# Nanobody edits at a mixed hydrophobic and polar surface of a Pedobacter protein

The nanobody covers a patch of helices, strands and loops on its target, a DUF4138 domain-containing protein from Pedobacter. The patch includes a helix face that mixes aliphatic and acidic side chains, a strand with accessible backbone groups, and a largely hydrophobic loop leading into polar residues.

Target sequence: MRTLKLIAIGFLWSIKVLYANDSLKVDHLIQKIANTHLSQIQSDANGKVNGQLSKVLIVGDSLFFKLQIANRSNLNYQIDFIRFYVRDLKTSKRTVTQEQELYPIVSSVNQNNALKAGASLNEVFVLKQFPISKTSALFIEVYEKSGSRHLYLKVKQKHILKAKAISSIFNQK

Starting nanobody: QVQLVESGGGLVQVGGSLRLSCVVSGSIGSLYNIGWYRQAPGKRREMVADITFSGKTKYAGSVKGRFTISRDNAKKTSYLQMNNVKPEDTGVYYCRLINFGRYWGQGTQVTVSS

Folding the sequences together gives this model.
């Protein structure tokens, strides 16, 4: 009985530490990825706002996406929201009900920061592995708040299959 | 599916306090950023506060020092503590997953009376 209580107390402490530690570790990893140069796999531009998607990284069953947004215009740019969905690439039927919306389990985006003219930022998103075929694609859509400079990025299955293990990028010194 | 449910609204006297809650449910983890917004009658929805999954906060100037945003990741819940409320704080309060989807909850009404 006393051993059970002691174990339970220790278990609660371990859960508390893991929870807090995981959040801080994930935030640290996201910042490290955001500051690491990675090759570009997709891009889009609208009104001198550029989006560049980097090589996909993988840790366990989690896919890391780095999106750099550069504001080369003379106006502030503010993200309203970002959509992630998988859709068939078939040219049939316009009344599509085949979109599978995805929700990142982690995001570095802060909606309240306007991207000043001439500035850039890096956003890191984490998705759990998801079904994608040769005939479908992941779409990443960035919408401007109170504006029309939206960005559309299309990620094919091959980019996901070629995801690099994060350990291969951040090898120990 | 992701759902956001706000609660804790009601009638509060000027200078009083109120605590709002936002519960996130569905097939999403606990590492997302949450924003609180409000909309007064005839006005645009405006940002009030946001908090990142790691606990970093930002506030609108009109509520800074009076409101406190917090979160409990285990419960997938965000809280908005509203202190020293003013008549201009009257409105419907919403929570939102920052920069993901276009999902808004139904909102919770806050009415500040003299």
């Amino acid at each position: 009985m006393r051993t059970l209580k002691l174990i339970a107390i220790g278990f609660l402490w371990s859960i508390k530490v893991l929870y807090a530690n995981d959040s801080l570790k994930v935030d640290h990893l996201i910042q490290k990825i955001a500051n690491t140069h990675l090759s570009q796999i997709q891009s889009d531009a609208n009104g001198k706002v550029n989006g560049q998607l980097s090589k996909v990284l993988i840790v366990g069953d989690s896919l890391f996406f780095k999106l750099q947004i550069a504001n080369r215009s003379n106006l502030n740019y503010q993200i309203d929201f970002i959509r992630f969905y998988v859709r068939d690439l078939k040219t049939s039927k316009r009344t599509v009900t085949q979109e599978q919306e995805l929700y990142p389990i982690v995001s570095s985006v802060n909606q309240n920061n306007a991207l000043k003219a001439g500035a850039s930022l890096n956003e890191v998103f984490v998705l759990k592995q998801f079904p994608i075929s040769k005939t479908s694609a992941l779409f990443i859509e960035v919408y401007e708040k109170s504006g029309s400079r939206h960005l559309y990025l299309k990620v094919k299955q091959k980019h996901i299959l070629k995801a690099k293990a994060i350990s291969s990028i951040f090898n120990q010194k | 599916q992701v759902q956001l449910v706000e609660s804790g609204g009601g009638l509060v006297q000027v200078g009083g306090s109120l605590r709002l809650s936002c519960v996130v449910s569905g097939s999403i983890g606990s590492l997302y950023n949450i924003g609180w917004y409000r909309q007064a009658p005839g006005k645009r929805r405006e940002m009030v506060a946001d908090i990142t999954f790691s606990g970093k906060t930002k506030y609108a100037g009109s509520v800074k020092g009076r409101f406190t945003i917090s979160r409990d990741n285990a419960k997938k819940t965000s809280y908005l503590q509203m202190n020293n409320v003013k008549p201009e704080d009257t409105g419907v309060y919403y929570c939102r997953l920052i920069n993901f989807g276009r999902y808004w909850g139904q909102g919770t009404q806050v009415t500040v009376s003299s």

Numbering is sequential along each chain and follows no antibody scheme. All structures and binding changes come from computational prediction, not from laboratory measurement.

In the starting model, the binder's CDR1 lies along the target loop, CDR2 meets the helix around target Asp27, and CDR3 pairs with the backbone of target Ile82. Each trial edits the reference, the best design so far, and is compared with it.

## 1. F53L and N99M

Together, F53L and N99M are expected to reduce affinity. In the reference, binder Phe53 in CDR2 rests against target Val26, Asp27, Ile30 and Val106, while binder Asn99 in CDR3 touches target Ile79 and Val109 and pairs with the Ile82 backbone. The edits remove an aromatic ring and a polar amide. The variant cannot be placed reliably, and the two effects cannot be separated.

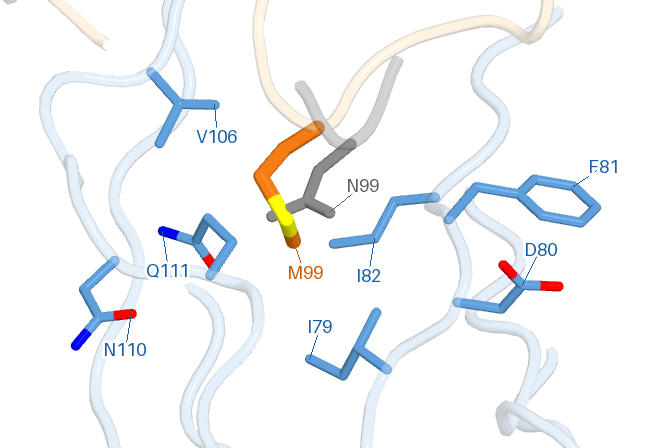
N99M is shown near target Ile79, Ile82 and Gln111, with the old side chain gray, the new one orange and target residues blue. These views use one predicted model apiece and draw its polar contacts as dashes; the text counts only contacts that most of the models share.

## 2. Y32F and N99K

With Y32F and N99K, predicted binding is improved, and both edits enter the reference. Binder Lys99 keeps the backbone hydrogen bond to target Ile82 and lies against Gln111 instead of Ile79 and Val109. In CDR1, Tyr32 only grazes target Ile105, and Phe32 has no lasting contact.

Elsewhere, binder Leu31 shifts from target Val106 to Ile105, binder Phe53 also reaches Ile105, and binder Leu97 meets target Tyr103. This packing may outweigh a hydrogen bond lost by binder Asn33 and a salt bridge lost by binder Arg96, although neither edit can be credited alone.

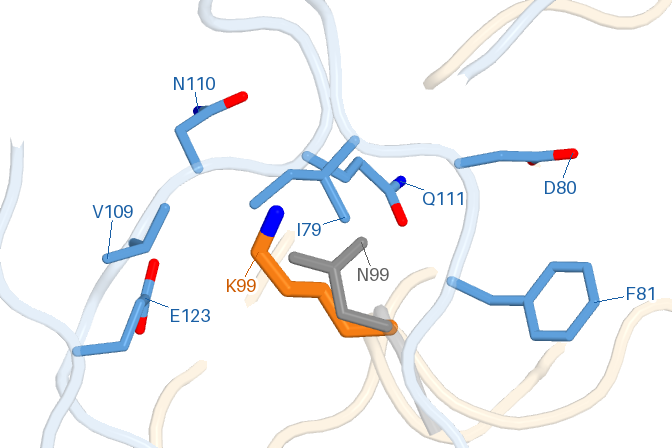
N99K is shown with target Ile79, Val109, Gln111 and Glu123.

## 3. T52I and F53Q

The T52I and F53Q variant ranks far worse. Binder Thr52 only brushes target Ser108, whereas binder Phe53 nestles among target Ser23, Val26, Asp27, Ile30 and Ile105. A polar glutamine plausibly suits this mostly nonpolar site poorly, but no dependable pose emerges, and the bulkier isoleucine may contribute.

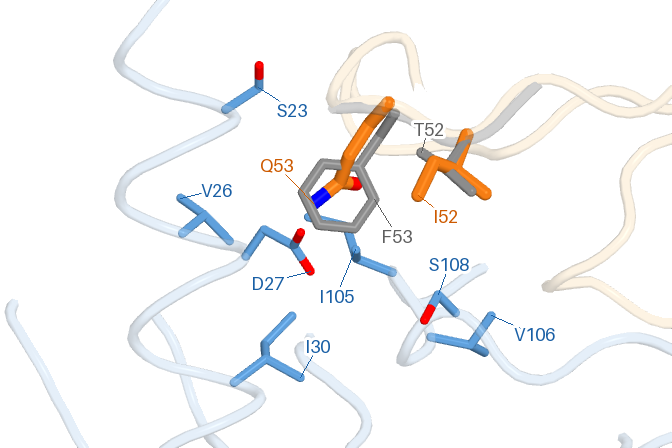
F53Q and T52I are overlaid on the reference pose near target Val26, Ile30, Ile105 and Ser108.

## 4. R102S

R102S alone sharply reduces predicted binding. Binder Arg102 in CDR3 lies against target Phe81, and arginine's long chain and flat, charged tip both suit an aromatic neighbor. Serine is probably too short to replace that contact, though the variant's placement is uncertain.

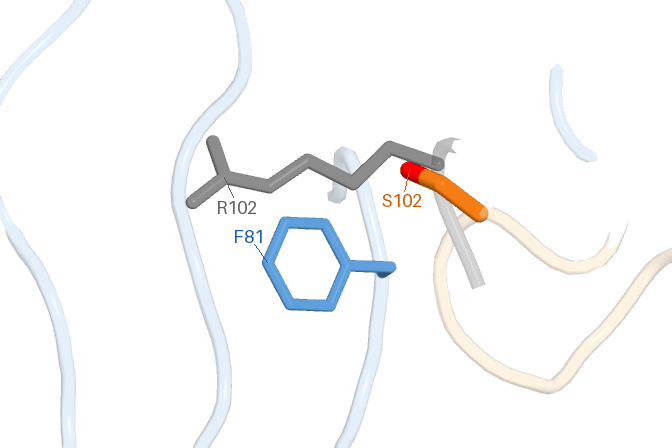
R102S is overlaid on the reference pose beside target Phe81.

## 5. F53I and R102L

A design with F53I and R102L is predicted to bind much more weakly. Branched aliphatic groups replace the ring against the target helix and the arginine against target Phe81, and no reliable complex results. Hydrophobicity alone appears insufficient at one or both positions.

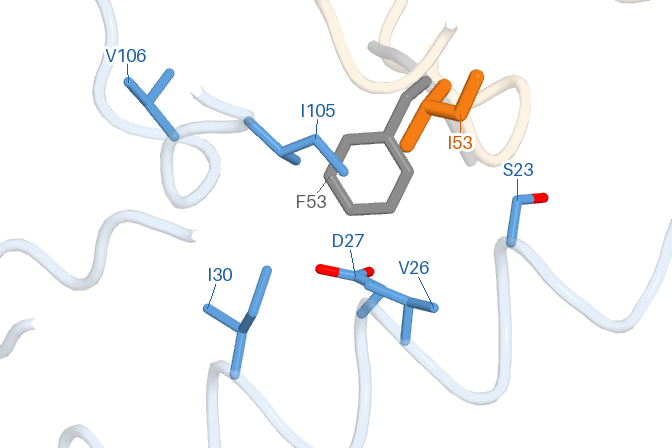
F53I is superimposed on the reference pose near target Val26, Asp27, Ile30 and Ile105.

## 6. S27N, G55D and K58N

The combination of S27N, G55D and K58N ranks better and is carried forward. In CDR1, binder Asn27 lightly touches target Gln100 and Tyr103, where serine has no stable contact. In CDR2, position 55 has no steady partner before or after, and position 58 gives up a marginal contact with target Asn110.

The clearer changes lie elsewhere. Binder Arg96 and Arg102 gain salt bridges to target Asp80, and binder Tyr103 hydrogen-bonds to target Tyr103, while binder Leu97 and Phe100 lose some packing. The benefit may therefore be indirect, and it cannot be assigned to one edit.

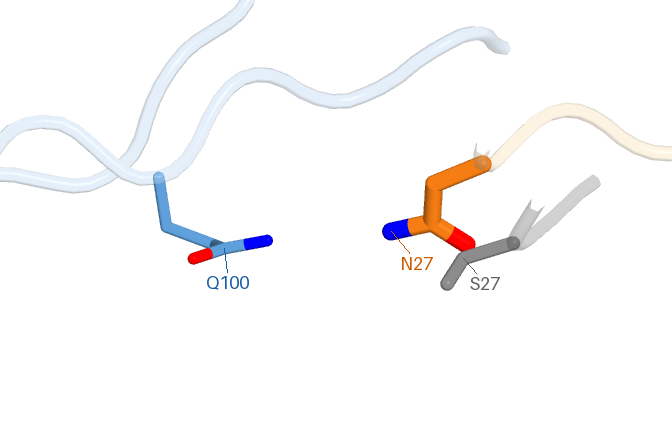
S27N is shown beside target Gln100.

## 7. R102M

R102M is expected to reduce affinity greatly. Binder Arg102 now pairs with target Asp80 as well as touching Phe81. Methionine retains much of the length but lacks the charge, and it yields no trustworthy pose. Together with the serine result, this suggests that the guanidinium group matters. The salt bridge is unlikely to be the whole reason, since the reference in trial 4 lacks it.

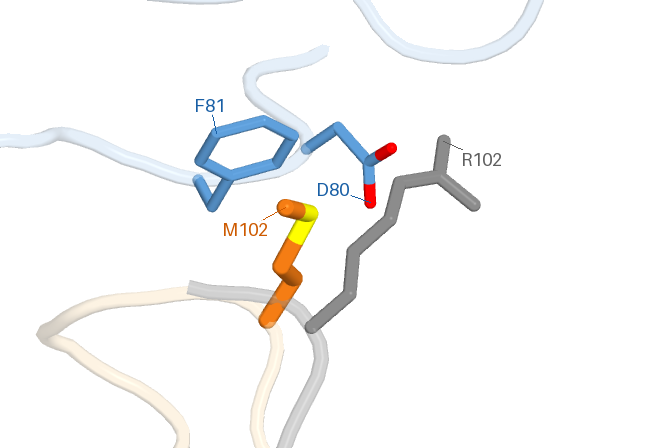
R102M is overlaid on the reference pose with target Asp80 and Phe81.

## 8. F53L

On its own, F53L ranks far worse. Leucine is hydrophobic but probably cannot span the surface from target Val26 and Ile30 to Ile105 as the flat ring does. Its contacts are uncertain, but the trial shows that this edit harms predicted binding without N99M.

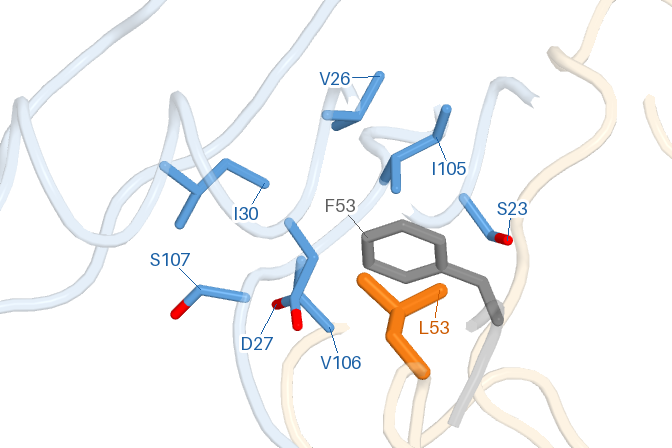
F53L is shown among target Val26, Asp27, Ile30 and Ile105.

## 9. S54T, R96P and Y103L

Predicted binding is strongly reduced by S54T, R96P and Y103L together. In the reference, binder Ser54 hydrogen-bonds to target Asp27, binder Arg96 engages both the backbone and the carboxylate of target Asp80, and binder Tyr103 hydrogen-bonds to target Tyr103. Proline and leucine cannot supply those side-chain bonds, and proline may also distort the base of CDR3. The variant has no well-defined placement, and each edit's share is unknown.

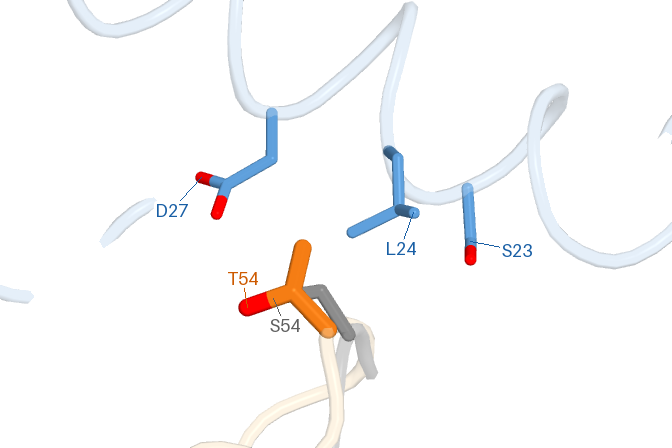
S54T is superimposed on the reference pose near target Ser23, Leu24 and Asp27.

## 10. I28V

The I28V variant is predicted to bind far more weakly. Binder Ile28 in CDR1 leans on the ring of target Tyr103, and valine, one carbon smaller, may reach it less well. No reliable pose is obtained, and the contacts do not explain so large an effect from so small a change.

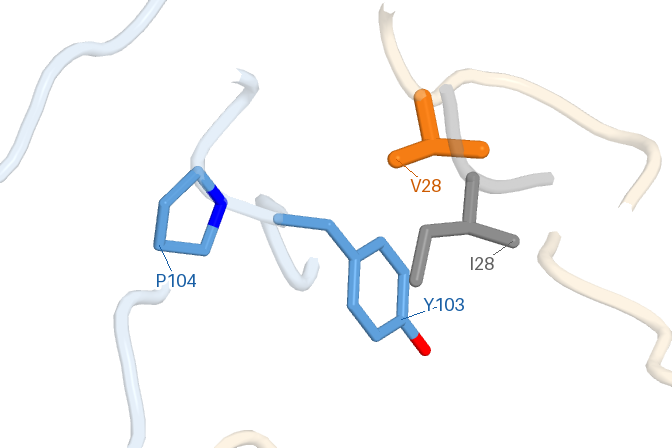
I28V is shown beside target Tyr103 and Pro104.

## 11. I28N, D50H and I98R

Combining I28N, D50H and I98R greatly reduces predicted binding. Binder Ile28 and Ile98 rest on target Tyr103 and Gln111, respectively, while binder Asp50 has no persistent partner. Exchanging nonpolar packing groups for an amide and a bulky cation is a plausible cause, but the complex is poorly defined and the histidine cannot be excluded.

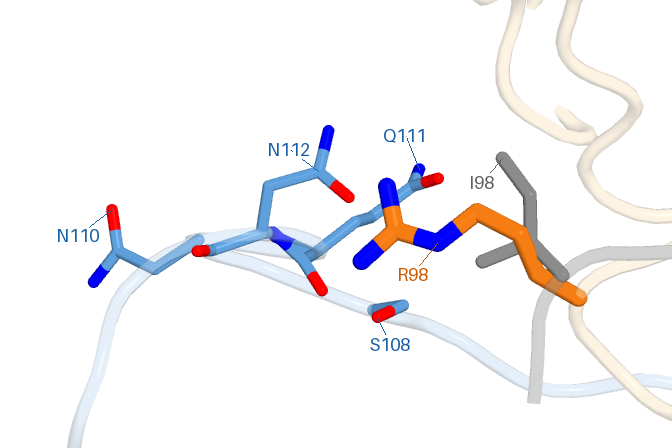
I98R is overlaid on the reference pose near target Ser108, Asn110, Gln111 and Asn112.

## 12. S54T

S54T by itself ranks worse. Binder Thr54 touches target Ser23 and Asp27 but lacks serine's hydrogen bond to Asp27, perhaps because the added methyl group turns the hydroxyl away. Binder Arg96 also loses its hydrogen bond and salt bridge to target Asp80. Renewed contact between binder Leu97 and target Tyr103 apparently does not compensate.

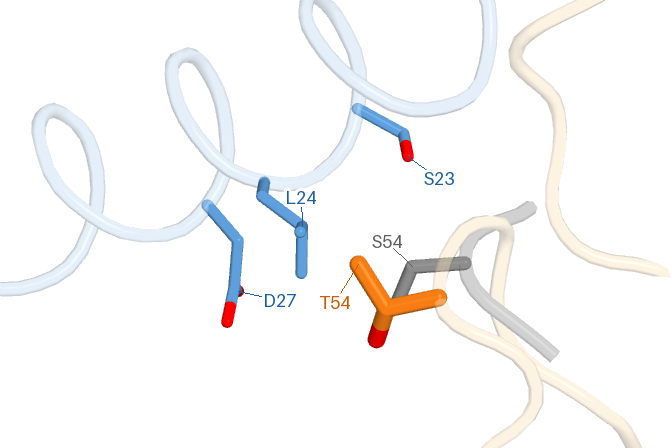
S54T is shown with target Ser23, Leu24 and Asp27.

## 13. N33Q and S54W

N33Q with S54W is expected to reduce affinity substantially. Both edits replace short hydrogen-bonding side chains: binder Asn33 bonds to the backbone of target Val106, and binder Ser54 to target Asp27. Glutamine may overshoot its partner and tryptophan may crowd the helix, although the model is too uncertain to confirm either.

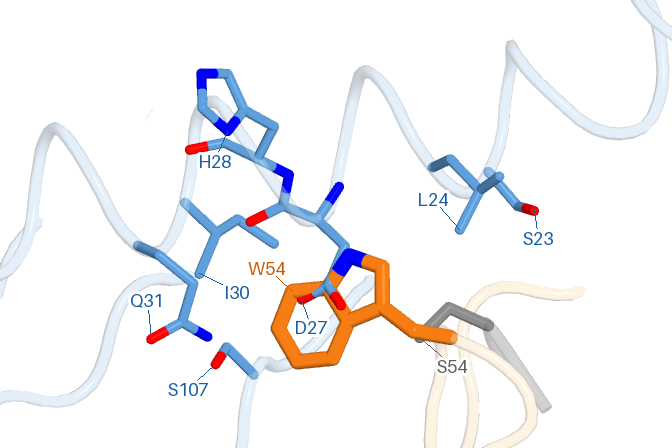
S54W is superimposed on the reference pose near target Ser23, Leu24, Asp27 and Gln31.

## 14. F53Y

With F53Y, the nanobody is predicted to bind much more weakly. Binder Tyr53 keeps most of the ring's packing and adds a hydrogen bond to target Asp27. However, binder Ser54 loses its own bond to Asp27, and binder Asn33 and Arg96 lose theirs to the target backbone. Binder Phe100 gains contact with target Ile82 and Phe125, but binder Arg102 approaches the like-charged target Arg83. The added hydroxyl may shift the binder enough to cost more than its bond provides.

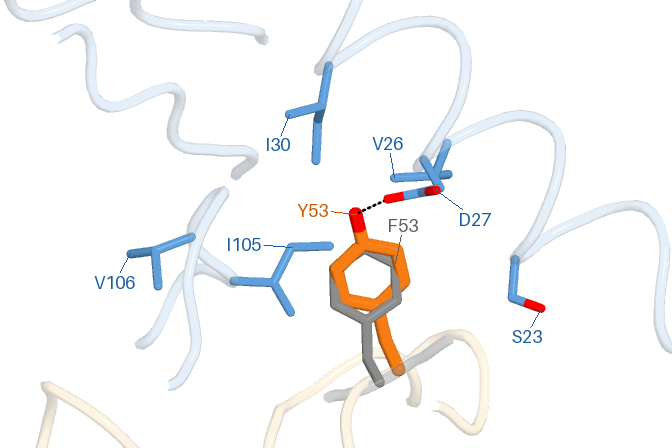
F53Y is shown among target Val26, Asp27, Ile30 and Ile105.

## 15. F53D

F53D ranks far worse. It removes the binder's ring from target Val26, Ile30 and Ile105 and would place a negative charge near target Asp27. Lost packing and repulsion are both plausible, though the variant settles into no convincing pose.

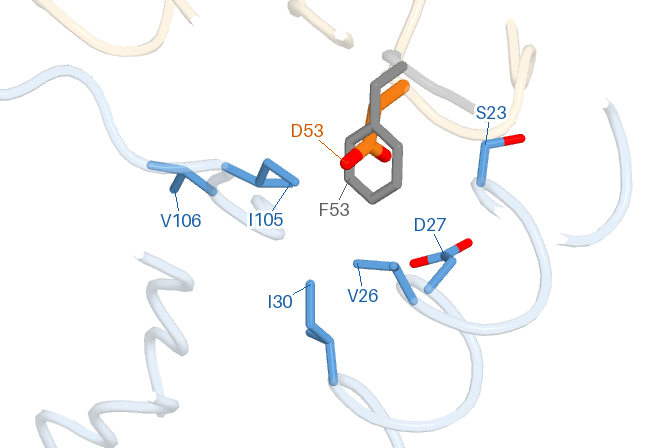
F53D is overlaid on the reference pose near target Val26, Asp27, Ile30 and Ile105.

## 16. K99Y

K99Y is expected to enhance affinity greatly and joins the reference. Binder Lys99 forms a salt bridge with target Glu123 and a backbone hydrogen bond with Ile82. Tyr99 keeps that backbone bond, hydrogen-bonds to target Glu123 and, through its own backbone, to target Gln111. It also fits against target Ile79, Ile82, Val106 and Phe125. Tyrosine seems to suit this site because its ring covers nonpolar surface while its hydroxyl still engages the acid.

Binder Asn33 gains a bond to the backbone of target Ser108, and framework residues Tyr37 and Met47 meet target Asn112. Binder Phe53 loses contact with target Ile30, binder Ile98 leaves target Gln111, and binder Arg102 gives up its salt bridge.

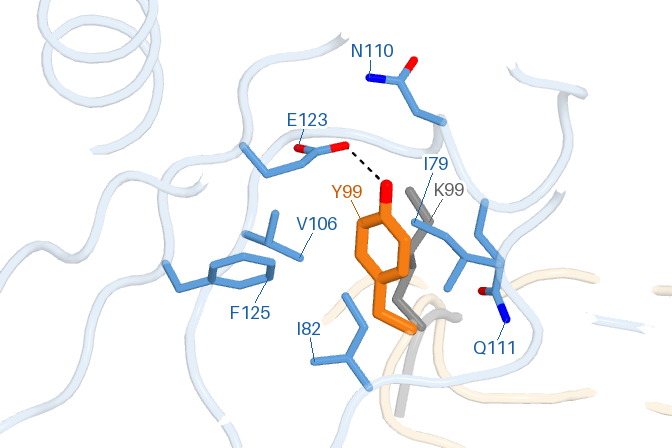
K99Y is shown with target Ile79, Ile82, Val106, Gln111, Glu123 and Phe125.

## The final design and the target's preferences

The best design carries S27N, Y32F, G55D, K58N and N99Y relative to the start. It ranks far better than the starting nanobody, and its interface is modelled with confidence.

Final nanobody: QVQLVESGGGLVQVGGSLRLSCVVSGNIGSLFNIGWYRQAPGKRREMVADITFSDKTNYAGSVKGRFTISRDNAKKTSYLQMNNVKPEDTGVYYCRLIYFGRYWGQGTQVTVSS

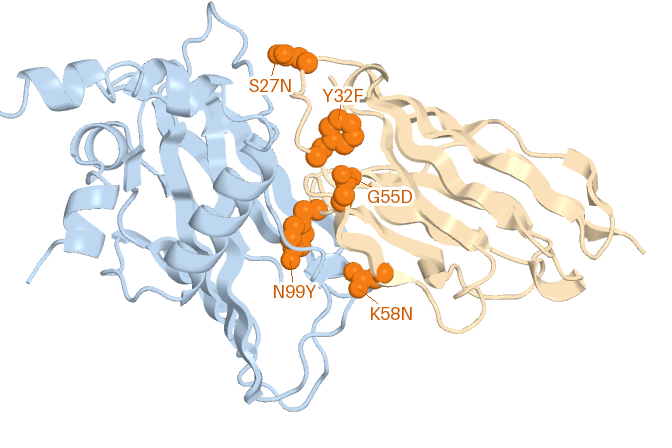
The final complex is shown with the target pale blue, the binder pale orange and side chains that differ from the start as orange spheres.

The predictions favor aromatic anchors in both CDR2 and CDR3. Binder position 53 prefers phenylalanine between the target's helix and hydrophobic loop, since leucine, tyrosine and aspartate each rank far worse. Binder position 99 prefers tyrosine to lysine, combining nonpolar packing with a bond to target Glu123. Its neighbor Phe100 also covers hydrophobic surface, but is never edited.

Around these anchors, the predictions favor binder Ile28 against target Tyr103, the small binder Ser54 at target Asp27, and binder Arg102 against target Phe81. Binder Asn33 and Arg96 supply polar bonds that appear worth keeping, although they are changed only alongside other edits. The models argue against shortening Ile28, adding a branch to Ser54, neutralizing Arg102 or altering the Phe53 ring, even when the substitution looks conservative.